The target is a lipoyl-binding domain-containing protein from an Alphaproteobacteria bacterium.

Target sequence: MVLTHGAARLALTVLPARFEPMLDHMPVAAEGAGADEITAPMPGQITRILVEVGDEVVEGQDVAIIEAMKMENVLSAEARGTVREVAVKIGDNLNVDDLILALDLAEDG

Starting nanobody, numbered sequentially rather than by an antibody scheme: DVQLQASGGGSVQAGGSLRLSCVASQNVDNFNTLGWYRQVPGSQRERVALIYRDYKLYAGSVEGRFTISRDNAKNSIYLQMNNLKPEDSAVYYCRAQDSGIYWGQGTQVTVSS

Backbone model:
């Protein structure tokens, strides 16, 4: 984004947040909203939680295991971040889209 | 820096057994989760087994045939593979994770009919 005086125009393509006439205001797409939550992809029971609140995780890291149809399914983090909330405990029965974990996503470096 | 070295692959007839080993450059107790993955050329790596503390999990296709274990004194994890099938042929990788993910170099397993 490019901001200029008179026309207030900014080009925000690659620059870290140094572009605002004020401070750190940059347009940011909310593309990661779904990536900040790990939810149940099917009905099932939580059999293992592999992380704790405060743990850092990376994309692809295994974070929880849910049993469905007598098979265990490993759920993985979709983005880098820090575990903010563990919303379930071992043994909980979940429906599709029930929240399991929430992350505070890592910002762009 | 974490280094993992997998070994123990080879060729075997269907129904046979192999044991894979993976030696870490650090104490394996330092990792949150340890595991074995496999990959056929042109496909994504798939998880075969993991171990988290005393908990072990296996892919459905290998459950009952494969056993993951570890030996903290030798900084090693193992995959015992019994009753091997041709579809188990792949390059096998060990993996360790904590606040990062680390991969070993692969070891080839080939199961002939």
């Amino acid at each position: 984004m490019v901001l200029t005086h008179g026309a207030a125009r900014l080009a925000l393509t690659v620059l870290p947040a140094r572009f605002e006439p004020m401070l750190d205001h940059m347009p940011v797409a909310a593309e990661g909203a779904g990536a900040d939550e790990i939810t149940a992809p099917m009905p099932g029971q939580i059999t293992r939680i592999l992380v704790e609140v405060g743990d850092e995780v990376v994309e692809g890291q295994d974070v929880a295991i849910i049993e469905a149809m007598k098979m265990e399914n490993v759920l993985s983090a979709e983005a880098r971040g820090t575990v903010r909330e563990v919303a379930v405990k071992i043994g909980d029965n979940l429906n599709v889209d029930d929240l399991i974990l929430a992350l505070d996503l890592a910002e762009d470096g | 820096d974490v280094q993992l070295q997998a070994s123990g692959g080879g060729s075997v007839q269907a129904g046979g057994s192999l044991r894979l080993s993976c030696v870490a450059s650090q104490n394996v107790d330092n990792f949150n989760t340890l595991g074995w993955y496999r990959q056929v050329p042109g496909s994504q790596r798939e998880r075969v087994a993991l171990i988290y503390r005393d908990y072990k999990l296996y892919a459905g296709s290998v459950e009952g045939r494969f056993t993951i274990s570890r030996d903290n004194a030798k900084n090693s994890i193992y995959l015992q593979m019994n009753n091997l099938k041709p579809e188990d042929s792949a390059v096998y990788y060990c993996r360790a994770q904590d606040s990062g993910i680390y991969w070993g170099q692969g070891t080839q397993v080939t199961v002939s009919s």

All structures and outcomes here are model predictions, so experiments might tell a different story.

## Design 1

Q: What does Y58E+S99G+I101L do to the starting nanobody?

A: It brings a predicted gain and becomes the baseline. The model cannot reliably place the starting nanobody, but now finds a pose. In CDR3, L101 rests against target V58, G60 and Q61, while G99 grazes target E56, V58 and Q61. E58, in CDR2, makes no lasting contact. Leucine's shape and glycine's small size may help CDR3 settle, though no single mutation can be credited.

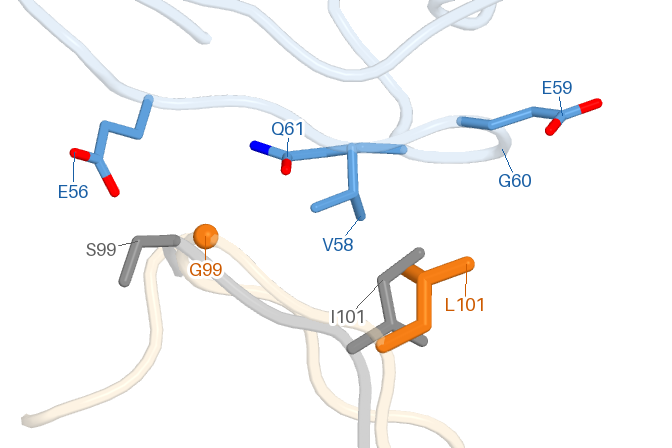
I101L and S99G near target E56, V58, G60 and Q61, with old side chains in gray, new ones in orange and target residues in blue. Dashes in these pictures mark polar contacts in a single prediction; a bond that most other predictions lack is treated as absent in the text.

## Design 2

Q: How does R95W+L101Y, which puts two aromatic rings into CDR3, fare?

A: The calculation strongly disfavors it. In the baseline, R95 forms a salt bridge with target D62 and a hydrogen bond to the backbone of target G60. Tryptophan cannot supply that charge, and tyrosine may be too bulky for L101's place. The variant has no dependable pose, so these reasons are inferred from the baseline.

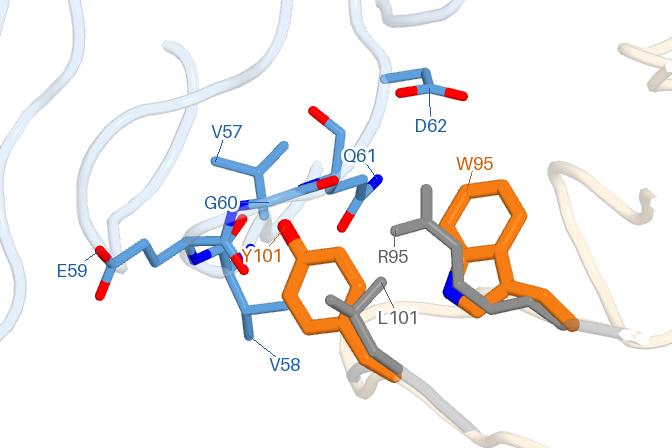
R95W and L101Y, overlaid on the baseline pose, near target V58, G60, Q61 and D62.

## Design 3

Q: What happens with L57R in CDR2?

A: The result is a large predicted loss. L57 lies against target E72, on a strand, so arginine might seem a natural partner for the acid. Yet the model no longer settles on a complex. A nearby opposite charge does not guarantee the geometry for a salt bridge.

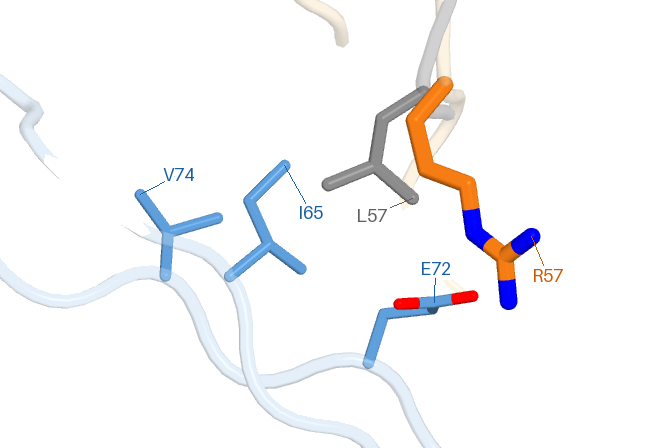
L57R, superimposed on the baseline pose, with target I65, E72 and V74.

## Design 4

Q: And L57V, which keeps that position hydrophobic?

A: This is also predicted to be highly damaging, and the binder's placement becomes uncertain. Valine is shorter and branches closer to the backbone, so it may fall short of target E72. Together with the arginine result, this suggests that leucine's particular reach and shape matter.

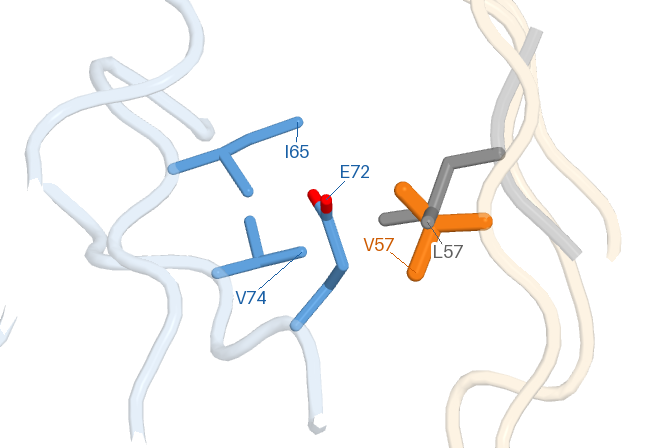
L57V beside target I65, E72 and V74.

## Design 5

Q: What is the effect of G99D in CDR3?

A: By the model, the design is far less likely to bind. G99 brushes target E56, V58 and Q61, whereas the variant cannot be placed reliably. Aspartate adds bulk and negative charge near target E56 and restricts the backbone, any of which could keep the loop from approaching.

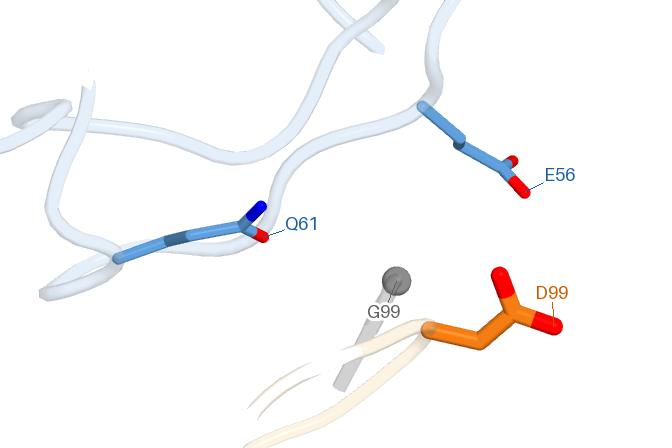
G99D near target E56 and Q61.

## Design 6

Q: How does Y52W+Q97S compare with the baseline?

A: It is predicted to be deleterious. In CDR2, Y52 leans on target L50. In CDR3, Q97 lies against target Q61 and D62 and hydrogen-bonds to the D62 backbone. Tryptophan may crowd the first site and serine may be too short for the second, but the variant has no trustworthy pose, and the two effects cannot be separated.

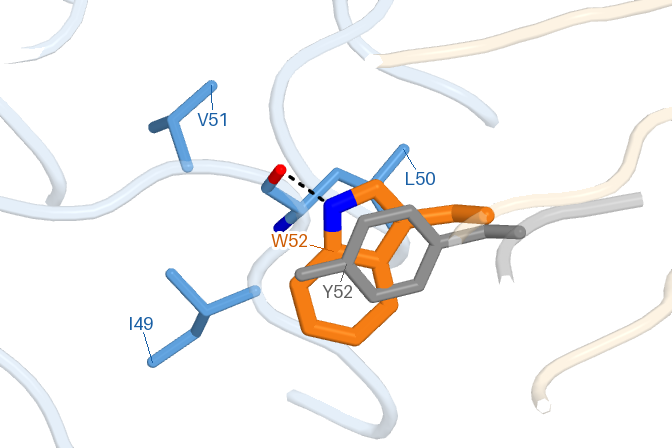
Y52W next to target I49, L50 and V51.

## Design 7

Q: What follows from N32S+R95M, in CDR1 and CDR3?

A: A large predicted loss follows, with no well-defined complex. N32 hydrogen-bonds to the backbone of target L50, which the shorter serine may not reach. Methionine keeps much of arginine's length but can replace neither its salt bridge to target D62 nor its hydrogen bond to target G60. Either mutation could be responsible.

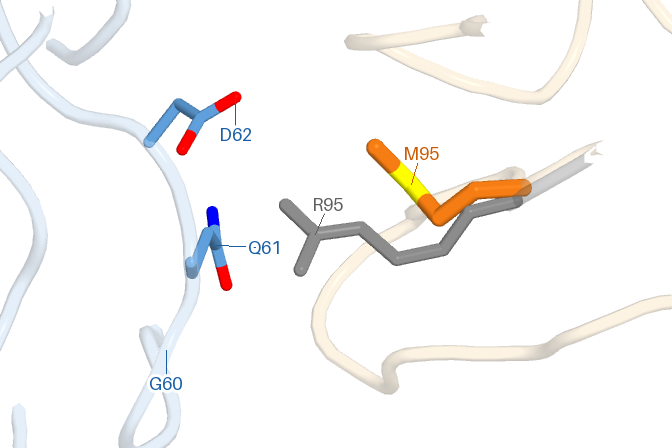
R95M, laid over the baseline pose, with target G60, Q61 and D62.

## Design 8

Q: What does Y55I do in CDR2?

A: It is strongly disfavored by the calculation. Y55 sits against R48 and I65 on the target's strands, and with isoleucine the pose becomes unreliable. A broad, flat ring suits both an arginine and an aliphatic neighbor, and the compact, branched isoleucine probably cannot span the two.

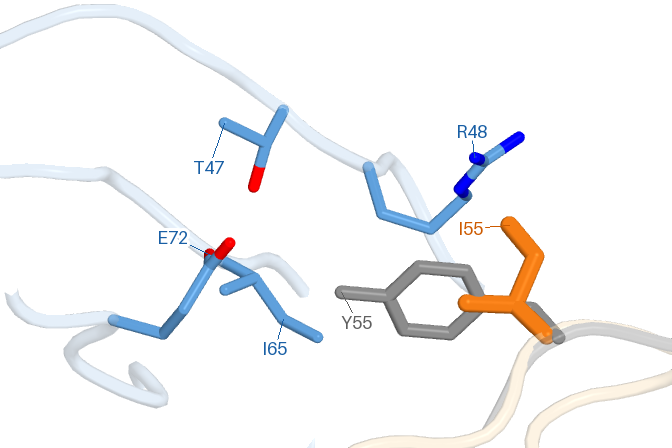
Y55I, overlaid on the baseline pose, among target T47, R48, I65 and E72.

## Design 9

Q: How does the model treat N32I+Y55R+Q97R, one mutation in each CDR?

A: The combination is predicted to be very damaging and yields no convincing complex. Isoleucine's side chain cannot make N32's hydrogen bond to the target L50 backbone. R55 would bring positive charge to where tyrosine meets target R48, and R97 may be too long to reproduce glutamine's fit against target Q61 and D62. Each one's share of the loss is unknown.

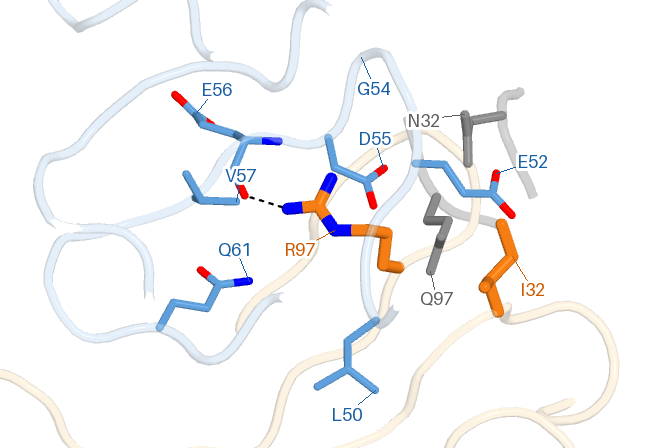
N32I and Q97R with target L50, E52, D55, E56 and Q61.

## Design 10

Q: What comes of R53G in CDR2?

A: The design is less likely to bind, by the model. R53 forms a salt bridge with E52 in a target loop. Glycine removes that charge and may also loosen CDR2, and either change could explain why the pose becomes uncertain.

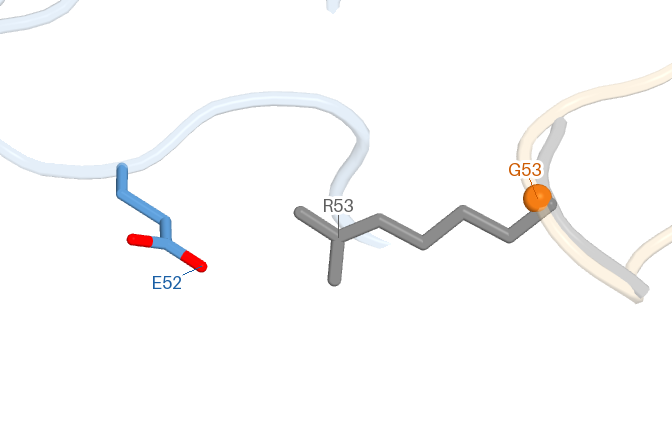
R53G, superimposed on the baseline pose, opposite target E52.

## Design 11

Q: What about Y52V on its own?

A: The predicted loss is large, so design 1 remains the baseline. Tyrosine's ring contacts target L50, while the valine variant has no reliable placement. A short, branched side chain probably covers too little of that leucine.

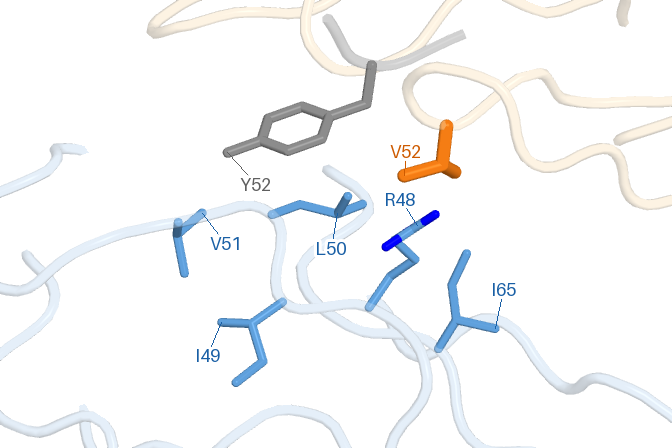
Y52V near target R48, L50 and I65.

## Design 12

Q: How does Q97E, an amide-to-acid swap in CDR3, turn out?

A: It is predicted to be highly advantageous and becomes the baseline, on top of design 1's mutations. Like glutamine, E97 lies against target Q61 and D62 and is modelled with a hydrogen bond to the D62 backbone, although it now brings a like charge close to that aspartate.

New hydrogen bonds appear elsewhere: binder N32 reaches target D55, and the backbone of binder G99 bonds to target Q61 and to the backbone of target E56. Glutamate preserves glutamine's shape and is a strong hydrogen-bond acceptor, so it may seat the loop well enough to outweigh the repulsion.

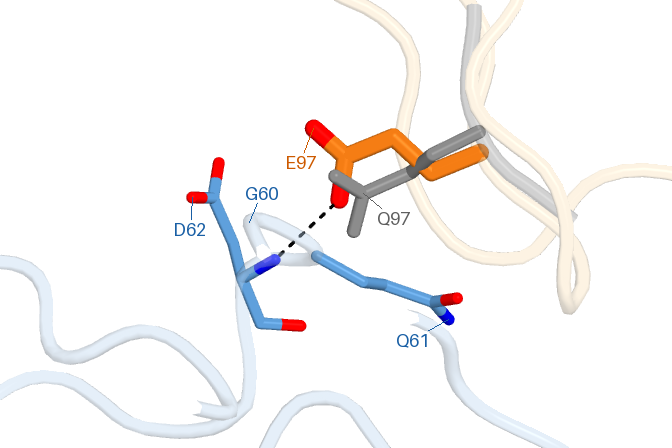
Q97E beside target G60, Q61 and D62.

## Design 13

Q: What does R53F+L101M do to this baseline?

A: The calculation heavily disfavors it and finds no dependable pose. R53 only grazes target E52 in this baseline, but phenylalanine would remove any remaining charge attraction. Methionine is more flexible than leucine and may fit less snugly against target V58, G60 and Q61. The loss cannot be assigned to either alone.

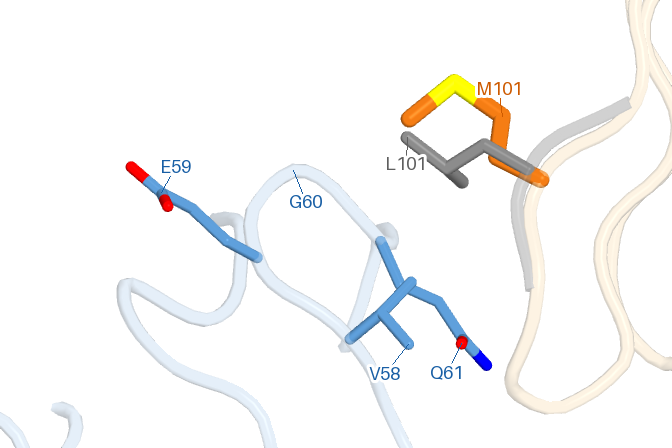
L101M, laid over the baseline pose, with target V58, E59, G60 and Q61.

## Design 14

Q: Where does Y52L+E97H lead?

A: It leads to a large predicted loss and an uncertain placement. In the baseline, Y52 contacts both target R48 and L50, and leucine lacks its flat face. Histidine differs from E97 in shape and may miss the backbone of target D62. Removing the like charge beside D62 is evidently not enough to offset whatever this pair costs.

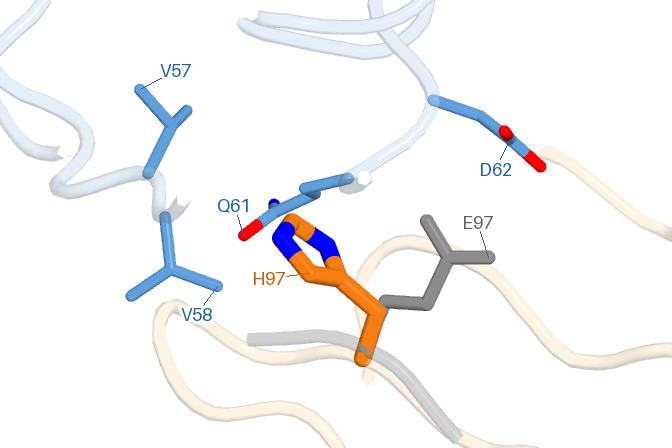
E97H, overlaid on the baseline pose, near target V58, Q61 and D62.

## Design 15

Q: What is the result of Y52H+D98G?

A: The pair is predicted to be beneficial and is carried into the baseline. H52 keeps tyrosine's contacts with target R48 and L50, using a smaller flat ring. In CDR3, D98 lightly touches target E56 and Q61, whereas G98 only skims Q61. The hydrogen bond from binder G99's backbone to target Q61 is lost.

Removing an acid near target E56 may ease repulsion, but the contacts do not clearly explain the gain, and neither mutation is tested alone.

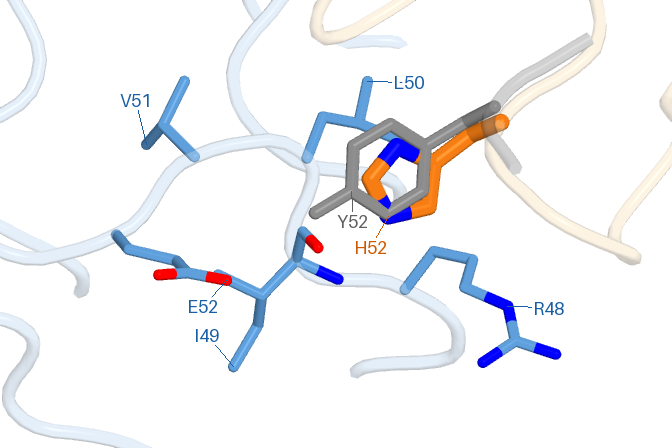
Y52H with target R48, L50 and E52.

## Design 16

Q: How does Y55F+R95K+L101F, which broadly keeps each residue's character, perform?

A: It is predicted to be strongly deleterious, although a pose survives. F55 retains the contacts with target R48 and I65, and F101 adds target E59 to leucine's contacts. Binder G99 even regains its hydrogen bond to target Q61.

However, K95 makes no stable contact, so the salt bridge from this position to target D62 disappears. Binder L50 also loses target V74, and binder R53 loses the salt bridge it makes with target E52 in the baseline. Lysine may be a poor substitute for arginine's forked tip, though the other mutations could contribute.

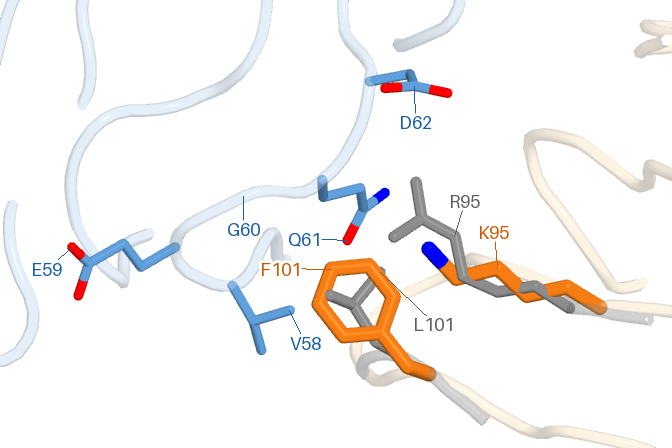
R95K and L101F near target V58, E59, G60, Q61 and D62.

## What the predictions favor

The best design overall is design 15, which carries Y52H+Y58E+Q97E+D98G+S99G+I101L. It shows a large predicted gain over the start, and the model is confident in its interface.

Final sequence: DVQLQASGGGSVQAGGSLRLSCVASQNVDNFNTLGWYRQVPGSQRERVALIHRDYKLEAGSVEGRFTISRDNAKNSIYLQMNNLKPEDSAVYYCRAEGGGLYWGQGTQVTVSS

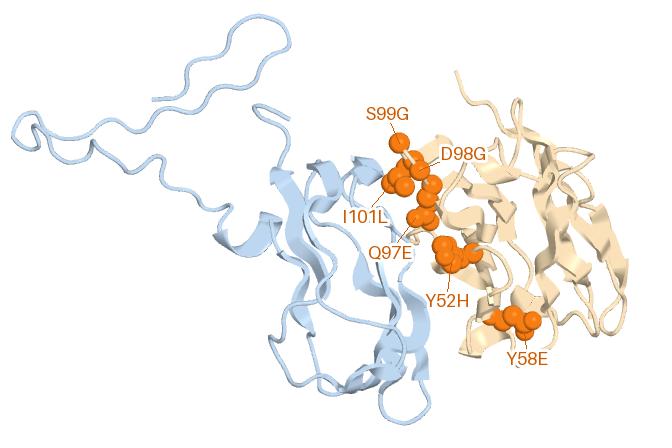
The whole final complex, with the target in pale blue, the binder in pale orange and side chains that differ from the start as orange spheres.

In CDR2, the predictions favor shape-matched packing: flat rings at binder positions 52 (histidine or tyrosine) and 55 (tyrosine) against target R48, L50 and I65, and leucine at 57 against target E72. Binder L50, never mutated, covers target I65 and V74.

They also favor keeping polar partners for the target's acids. Binder R53 pairs with target E52, and binder R95 with target D62, joined there by the untested framework residue R47. Binder N32 hydrogen-bonds to target D55 and the target L50 backbone.

Along the target's E56 to D62 stretch, the preferred CDR3 has glutamate at 97 to meet the D62 backbone, glycine at 99 to pair backbones with E56, and leucine at 101 against V58, G60 and Q61.

The calculations argue against valine at binder positions 52 or 57, isoleucine at 55, arginine at 57, glycine at 53 and aspartate at 99. Every replacement of N32, R95 or L101 is also disfavored, though always alongside other mutations. Charge alone is a poor guide here: the predictions reward a glutamate beside target D62 and penalize an arginine beside target E72, which suggests that shape and hydrogen-bond geometry come first.